# Designing an antibody against a GIY-YIG nuclease family protein

The target is a GIY-YIG nuclease family protein from Nostocales.

Target sequence: MSIVWDDYEFEGPWSLNTWNPPDRAGIYAIMCKPYPLTQPDTYQIIYFGETENFGDRGFPRSHHASQCWIKQAGNQLNLYVGVYRMPGSTKAQRLLVESKLTQRYRPACNLAV

Starting antibody, heavy and light chains, each numbered sequentially: VH: QVQLVESGGGLIQPGGSLRLSCAVSGFTFSKAHMTWVRQAPGKGLEWVSVIFDNGNTFYADSVVGRFTISRDNSKNTLYLQMNSLRAEDTAVYYCASDDPDLKKSEALAYWGQGTLVTVSS VL: DIQMTQSPSTLSASVGDRVTITCRASQSINKRLAWYQQKPGKAPKLLIYDATKLQSGVPSRFSGSGSGTEFTLTISSLQPDDFATYYCQQLFDWFLYTFGQGTKVDIK

Predicted starting complex, target first:
Amino acid sequence: MSIVWDDYEFEGPWSLNTWNPPDRAGIYAIMCKPYPLTQPDTYQIIYFGETENFGDRGFPRSHHASQCWIKQAGNQLNLYVGVYRMPGSTKAQRLLVESKLTQRYRPACNLAV
Amino acid sequence: QVQLVESGGGLIQPGGSLRLSCAVSGFTFSKAHMTWVRQAPGKGLEWVSVIFDNGNTFYADSVVGRFTISRDNSKNTLYLQMNSLRAEDTAVYYCASDDPDLKKSEALAYWGQGTLVTVSS
Amino acid sequence: DIQMTQSPSTLSASVGDRVTITCRASQSINKRLAWYQQKPGKAPKLLIYDATKLQSGVPSRFSGSGSGTEFTLTISSLQPDDFATYYCQQLFDWFLYTFGQGTKVDIK
């Protein structure tokens, strides 16, 4: 299952609360469903980030933007994640991709920083 | 060998302030998620606040805006600054930690013996 | 907020009894539940994490089960050291890790 943001095909979306992150570098997209009872599923992008390892301890709760994510989604059960894997990437390479995505979509929780 | 030692409790009037400390040894403090839990006399446990290894925090609604959790990783010390104290804040305050060696557990594996805060006229 | 309700509030038991304490969440918390033991005048002690996993150093007579909204702590053969108050705690809600109200296990 995948969702496309800009030119990047993200794996997911998955429920953030039950997601089992891979030990890989990449870009993650945090999303919510603005109309969660309506089909087909529609996703709103609320945050893009980069990491060298998705399996970070305490993620997602410990994340500096986690309170913003819940505010945008309405509750933690309406949070979803997509992953664009970039194995072997440098932080500079991931930040370039993240910057392109945040400039295009201007997610609310990237701007709240 | 793990040790959490709280200090700074005492008797204070309503509206007053106290700062609690918790000295930690026996595990890598900088990797632990640290929690304050309180217990009013004869009552159950109440979660108060957490500070993550990265410094991000959460607070219970009953204390938000009045209490500030903080940590100093260079001193292996957790703090709770308590302002605008009320009678309802009277409790034993426990410092607690997850086990930083357990990858996905946030359960409170380590506890101090507590410090008593009494808020009374 | 996720409300955690324990039952019973108190129970009386004899050494050697099988004791079961239940904890009910107001919504699904998957397996994000811990059990603690607290003796009078002492700090709580972690017994079970992730609903079913025994903490290091805890006797094997303690076990946990359940998922979703219903959870149990079982003491297979009660010992004198087990007379205490037991608390469950949900670790699902990012903002607030609510405890149950406690279950006191008294000697019969």

Everything said here about binding, structures and outcomes alike, was computed rather than measured.

## Heavy-chain loops against Arg57, Arg61 and Ser62

Round 1 combined two substitutions: heavy phenylalanine 58 to aspartate, in CDR-H2, and light arginine 32 to asparagine, in CDR-L1. The pair scored below the starting design, which stayed the running best. Heavy Phe58 had packed against the target's Arg61 and Gln67; Asp58 kept only a marginal contact with Gln67. Light residue 32 had no steady target contact before or after. A likely reason is that the small, charged aspartate could not replace the broad nonpolar surface of phenylalanine.

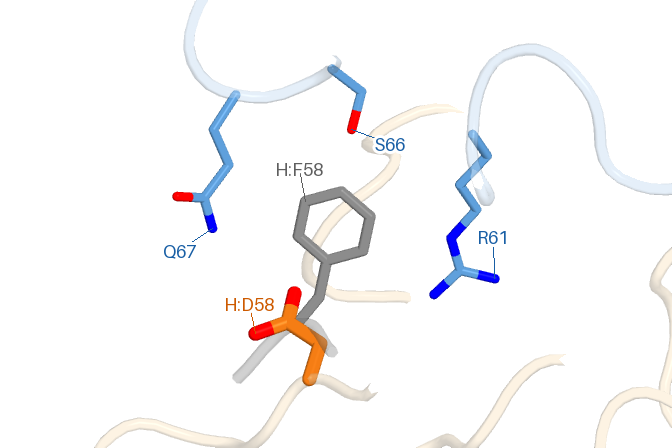
Heavy phenylalanine 58 to aspartate, with the target's Arg61, Ser66 and Gln67; the old side chain is gray, the new one orange and the target's residues blue. Each close-up shows one of several predicted models, with close polar atoms joined by dashes; the text follows the consensus of the predictions, so the two can differ.

Round 2 took heavy histidine 33 to alanine, in CDR-H1, and heavy phenylalanine 52 to tyrosine, in CDR-H2. It scored far below the running best, and the model no longer settled on a clear placement of the antibody. Before, His33 had hydrogen-bonded to and packed on the target's Arg57, while Phe52 had packed on Arg61 and Ser62. Alanine offers neither the ring nor the polar group of histidine, which may have mattered, but this round could not separate the two changes.

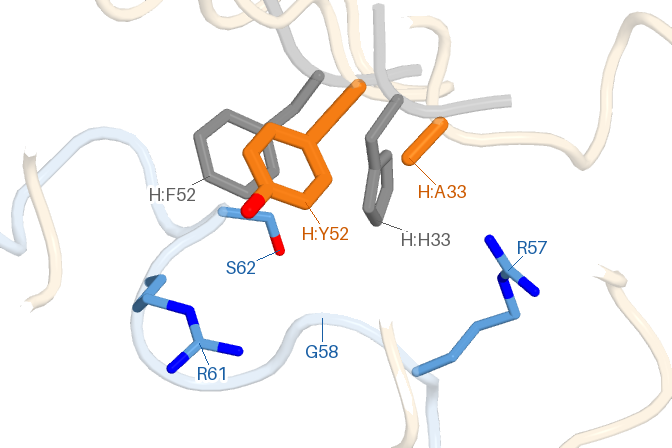
Heavy phenylalanine 52 to tyrosine and heavy histidine 33 to alanine, with the target's Arg57, Gly58, Arg61 and Ser62.

Round 3 changed heavy asparagine 56 to threonine, in CDR-H2, and heavy aspartate 98 to proline, in CDR-H3. This design also scored below the running best. Thr56 kept the hydrogen bond to the backbone of the target's Ser62, but its packing moved from His64 to Ser62. At 98 a salt bridge with the target's Arg57 disappeared, and the backbone hydrogen bond from heavy Lys31 to Arg57 went too. Losing the negative charge opposite an arginine is the plainest candidate for the drop.

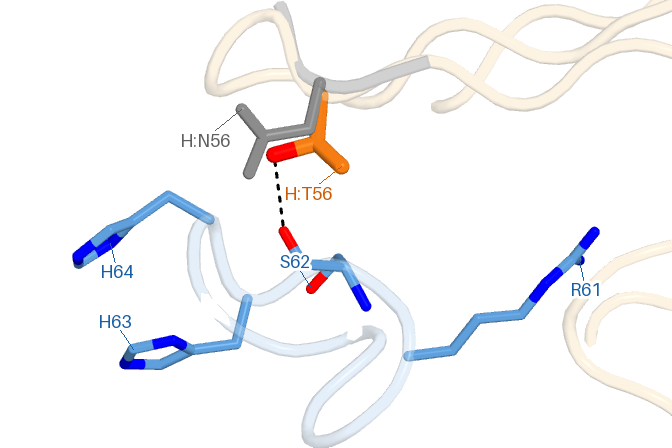
Heavy asparagine 56 to threonine, with the target's Arg61, Ser62, His63 and His64.

## Where CDR-H3 and CDR-L3 meet the target

Round 4 brought heavy lysine 104 to arginine, in CDR-H3, together with light phenylalanine 95 to histidine, in CDR-L3. It scored above the running best, so both substitutions were carried forward. Lys104 had hydrogen-bonded to the target's Asn20; Arg104 packed on Pro21 instead. Phe95 had packed on Gln67 and Ile70, whereas His95 packed on Ser66 and Gln67 and hydrogen-bonded to Ser66 and to the backbone of Arg61. Histidine can pair ring packing with hydrogen bonding, which suits these polar neighbors, though the gain belongs to the pair.

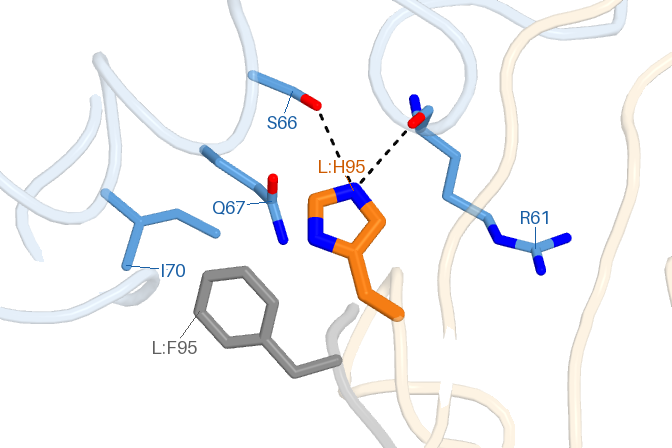
Light phenylalanine 95 to histidine, with the target's Arg61, Ser66, Gln67 and Ile70.

Round 5 put isoleucine in place of heavy proline 100, in CDR-H3, and histidine in place of light phenylalanine 92, in CDR-L3. The result scored far below the running best. Residue 100 made only a marginal contact with the target's Arg57 either way. Phe92 had packed on Asn17, Gln76 and Leu77; His92 kept its backbone hydrogen bond to Gln76 but lost that packing. The more polar ring probably suited this patch, with its leucine, less well. The packing of heavy Arg104 on Pro21 was lost as well.

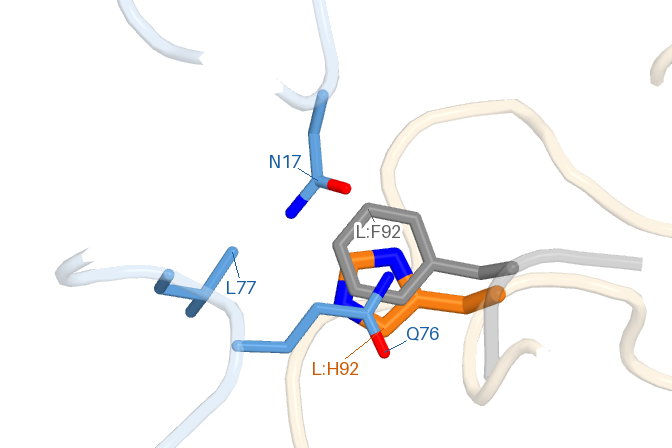
Light phenylalanine 92 to histidine, with the target's Asn17, Gln76 and Leu77.

## Aromatic and acidic side chains

Round 6 joined heavy phenylalanine 58 to tyrosine with light tryptophan 94 to phenylalanine, the latter in CDR-L3. Together they scored below the running best. Tyr58 still packed on the target's Gln67 and even gained hydrogen bonds to Ser66 and the backbone of Arg61. Phe94 touched the same broad set of residues as Trp94, but its backbone hydrogen bond to Arg61 was gone. Light His95 also lost its bond to the Arg61 backbone. New hydrogen bonds at 58 evidently did not compensate; the smaller ring at 94 may have filled its site less fully.

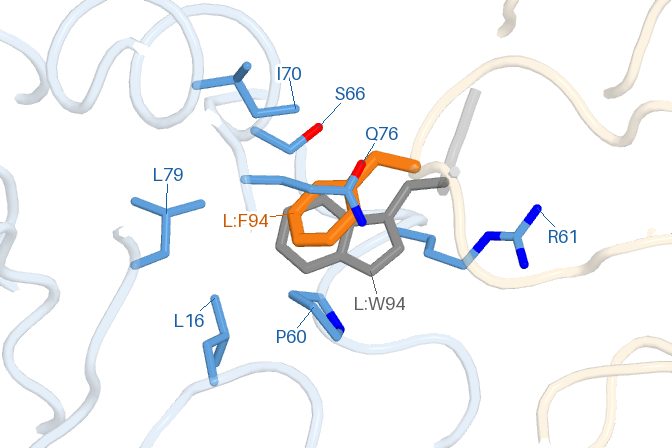
Light tryptophan 94 to phenylalanine, with the target's Leu16, Pro60, Arg61, Ser66, Ile70, Gln76 and Leu79.

Round 7 tried heavy histidine 33 to asparagine and heavy aspartate 98 to glutamate. The score fell far below the running best. His33 had packed on the target's Arg57, while Asn33 made only slight contact with Arg61. Glu98 kept the negative charge, but its salt bridge was with Arg61 instead of Arg57. Charge alone was apparently not enough at 98; the longer side chain may have favored the wrong partner.

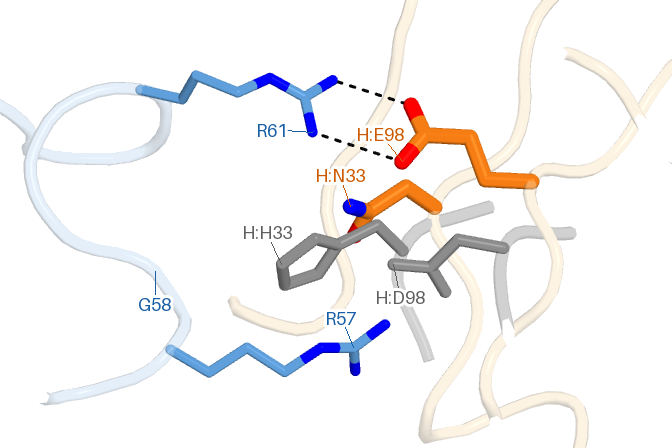
Heavy histidine 33 to asparagine and heavy aspartate 98 to glutamate, with the target's Arg57, Gly58 and Arg61.

Round 8 replaced heavy phenylalanine 58 with threonine and heavy aspartate 98 with serine. Again the design scored far below the running best. Phe58's packing on the target's Gln67 dwindled to a marginal touch, and Ser98 had no steady contact where Asp98 had formed its salt bridge with Arg57. Light Leu91 gained a backbone hydrogen bond to Arg61, but light Arg32 now sat near that residue, like charge beside like charge. Losing both an aromatic ring and an acid is a reasonable explanation, without dividing the blame.

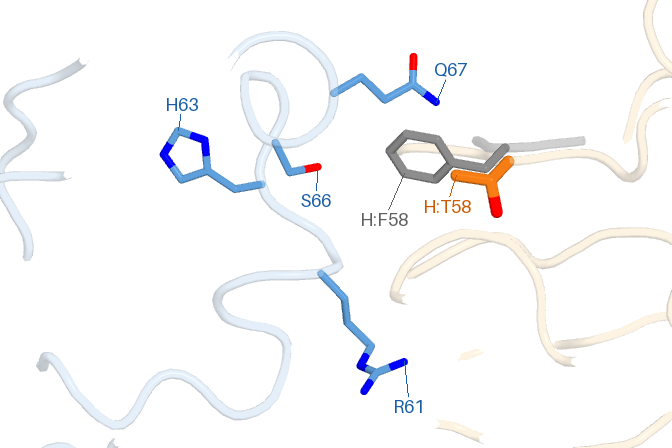
Heavy phenylalanine 58 to threonine, with the target's Arg61, His63, Ser66 and Gln67.

## Neighbors of the two arginines

Round 9 paired heavy histidine 33 to tyrosine with light arginine 32 to isoleucine. This one scored below the running best. Tyr33 still packed on the target's Arg57 and added a hydrogen bond to the backbone of Gly58; light residue 32 again had no steady contact. Elsewhere, heavy Arg104 lost its packing on Pro21 and light His95 its bond to the Arg61 backbone. The larger tyrosine may have shifted the fit, although its own contacts looked sound.

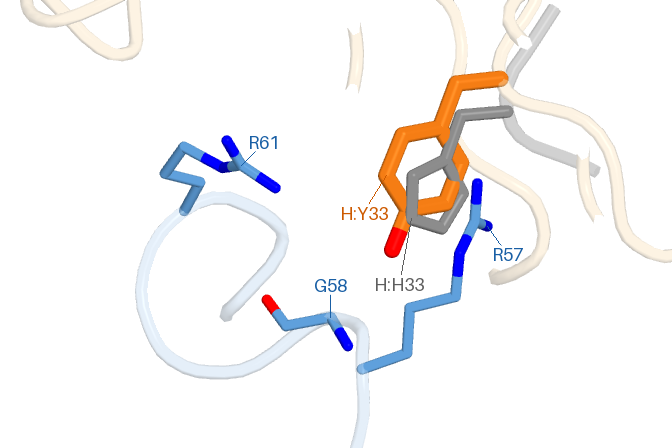
Heavy histidine 33 to tyrosine, with the target's Arg57, Gly58 and Arg61.

Round 10 matched heavy phenylalanine 52 to tyrosine with light tyrosine 97 to leucine, in CDR-L3. It scored level with the running best, which was left unchanged. Tyr52 packed on the target's Arg61 and Ser62 just as Phe52 had. Leu97, by contrast, lost the hydrogen bond and nearly all the packing that Tyr97 had made with Arg61. At 52, then, an aromatic ring seemed to be what counted, with or without a hydroxyl.

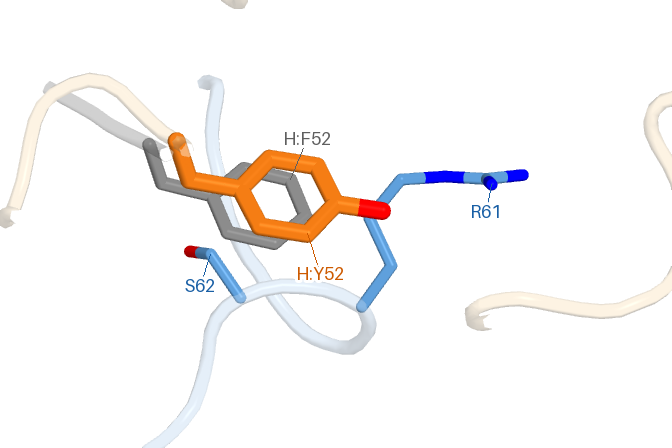
Heavy phenylalanine 52 to tyrosine, with the target's Arg61 and Ser62.

Round 11 altered two acids in CDR-H3: heavy aspartate 99 to glutamate and heavy glutamate 106 to threonine. The outcome scored far below the running best, with no dependable placement on the target. Asp99 had made only marginal contact with the target's Arg57, but Glu106 had both packed on Arg61 and formed a salt bridge with it. Threonine carries no charge to hold that arginine, a plausible cause of the collapse.

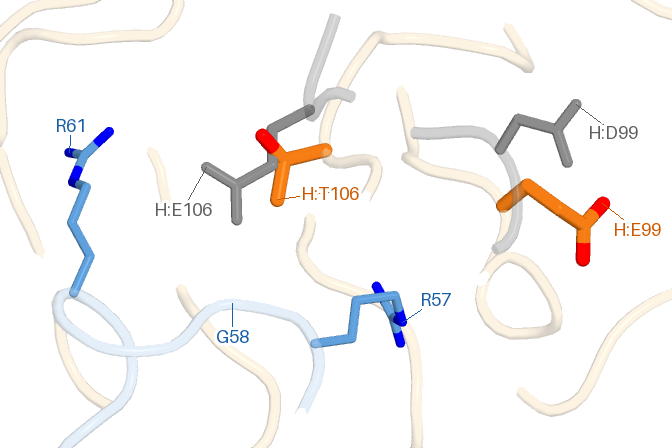
Heavy glutamate 106 to threonine and heavy aspartate 99 to glutamate, with the target's Arg57, Gly58 and Arg61.

## Along CDR-L3

Round 12 returned light histidine 95 to phenylalanine and changed light tyrosine 97 to glycine. That scored far below the running best. Phe95 packed on the target's Ser66, Gln67 and Ile70 but gave up histidine's hydrogen bonds to Ser66 and the Arg61 backbone. Gly97 lost all steady contact with Arg61. Missing polar contacts at 95 may have contributed, as may the flexibility of glycine.

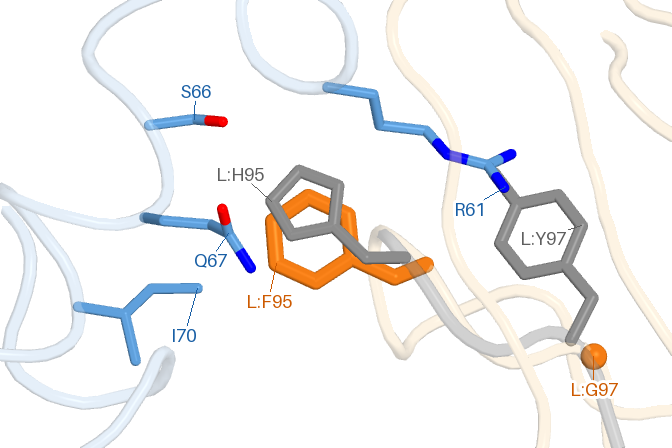
Light histidine 95 to phenylalanine and light tyrosine 97 to glycine, with the target's Arg61, Ser66, Gln67 and Ile70.

Round 13 set heavy aspartate 99 to glutamate beside light histidine 95 to asparagine. The pair scored below the running best. Glu99, like Asp99, made marginal contact with the target's Arg57. Asn95 lost histidine's hydrogen bonds and packing, keeping only a slight touch on Ile70. New backbone hydrogen bonds from heavy Thr57 to Gln67 and heavy Pro100 to Arg57 did not rescue the score. Asparagine is polar but lacks a ring, which may be why it fell short.

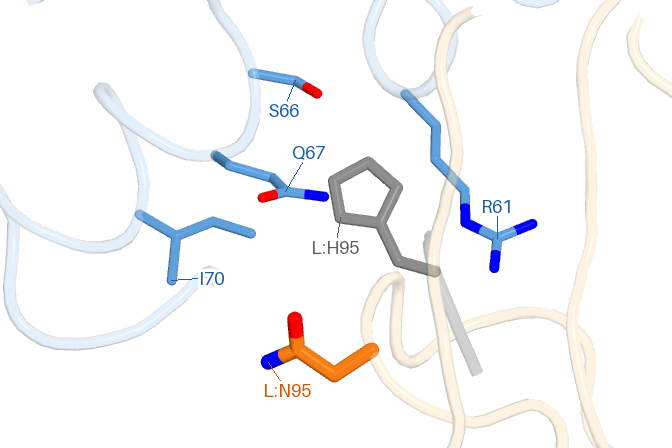
Light histidine 95 to asparagine, with the target's Arg61, Ser66, Gln67 and Ile70.

Round 14 introduced heavy alanine 32 to isoleucine, in CDR-H1, and light aspartate 93 to glycine, in CDR-L3. It scored far below the running best. Residue 32 made only a marginal contact with the target's Arg57 in both versions. Gly93 exchanged a slight touch on Gln76 for a backbone hydrogen bond to Arg61. Several heavy-chain contacts vanished, including the packing of Arg104 on Pro21 and Glu106 on Arg61. The local contacts do not account for so large a fall.

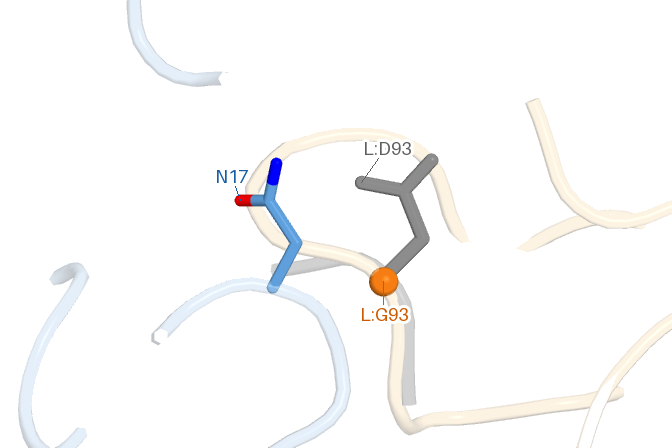
Light aspartate 93 to glycine, with the old binder laid onto the new pose and the target's Asn17 drawn.

## CDR-H3 and CDR-L3 once more

Round 15 united heavy aspartate 99 to asparagine with light tyrosine 97 to proline. The combination scored above the running best, and both substitutions were carried forward alongside heavy Arg104 and light His95. Asn99 gained a backbone hydrogen bond to the target's Arg57, while Pro97 gave up all of tyrosine's contact with Arg61. Removing an acid at 99 cost no salt bridge, since Asp99 had made none. Proline's rigidity might have helped the loop, but the contacts cannot show that.

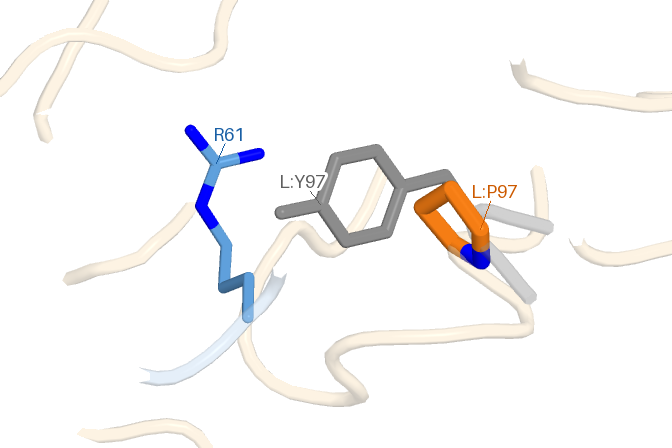
Light tyrosine 97 to proline, with the target's Arg61.

Round 16 turned light asparagine 30, in CDR-L1, into histidine and light tryptophan 94 into isoleucine. It scored far below the running best, and the antibody lost its well-defined placement. Asn30 had only grazed the target's Asn17 and Thr18. Trp94 had packed across Leu16, Pro60, Arg61, Ser66, Ile70, Gln76 and Leu79. Isoleucine is nonpolar but much smaller and not aromatic, so it probably could not cover that area.

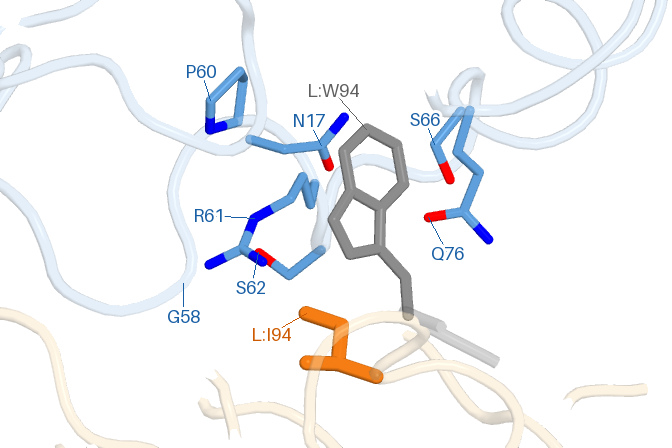
Light tryptophan 94 to isoleucine, with the target's Asn17, Gly58, Pro60, Arg61, Ser62, Ser66 and Gln76.

The overall best was therefore the round 15 design, with heavy Asn99 and Arg104 and light His95 and Pro97. It scored far above the start, with a confidently predicted interface.

Final design, heavy and light chains: VH: QVQLVESGGGLIQPGGSLRLSCAVSGFTFSKAHMTWVRQAPGKGLEWVSVIFDNGNTFYADSVVGRFTISRDNSKNTLYLQMNSLRAEDTAVYYCASDNPDLKRSEALAYWGQGTLVTVSS VL: DIQMTQSPSTLSASVGDRVTITCRASQSINKRLAWYQQKPGKAPKLLIYDATKLQSGVPSRFSGSGSGTEFTLTISSLQPDDFATYYCQQLFDWHLPTFGQGTKVDIK

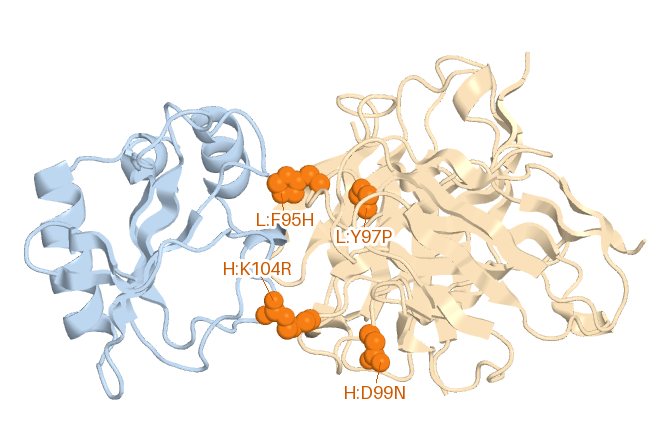
The whole final complex, target pale blue and binder pale orange, with the side chains that differ from the start as orange spheres.

## What this target wants from a binder

The predictions favor a broad aromatic residue at the center of CDR-L3. Light Trp94 covered the widest patch, and both phenylalanine and isoleucine there came with lower scores. Light Phe92 is best kept beside the target's Asn17 and Leu77. At light 95, histidine's mix of ring and hydrogen bonding was favored over phenylalanine and asparagine, though always in paired changes.

On the heavy chain, the target's arginines call for acids in the right places: Asp98 facing Arg57, and Glu106 against Arg61. Proline, serine and even glutamate at 98 all accompanied losses. His33 is worth keeping near Arg57, as alanine, asparagine and tyrosine each scored lower in company. Phe58 also outlasted aspartate, tyrosine and threonine, while 52 appeared to accept phenylalanine or tyrosine.

Contact counts are an imperfect guide. Light Tyr97 touched Arg61, yet leucine was tolerated and proline appeared in the best design; glycine came with a large loss. What the predictions advise against is shrinking the aromatics, stripping or moving the acid at 98, and assuming that an added hydrogen bond will pay for disturbed packing. Since every round changed two residues, these remain preferences to test one substitution at a time.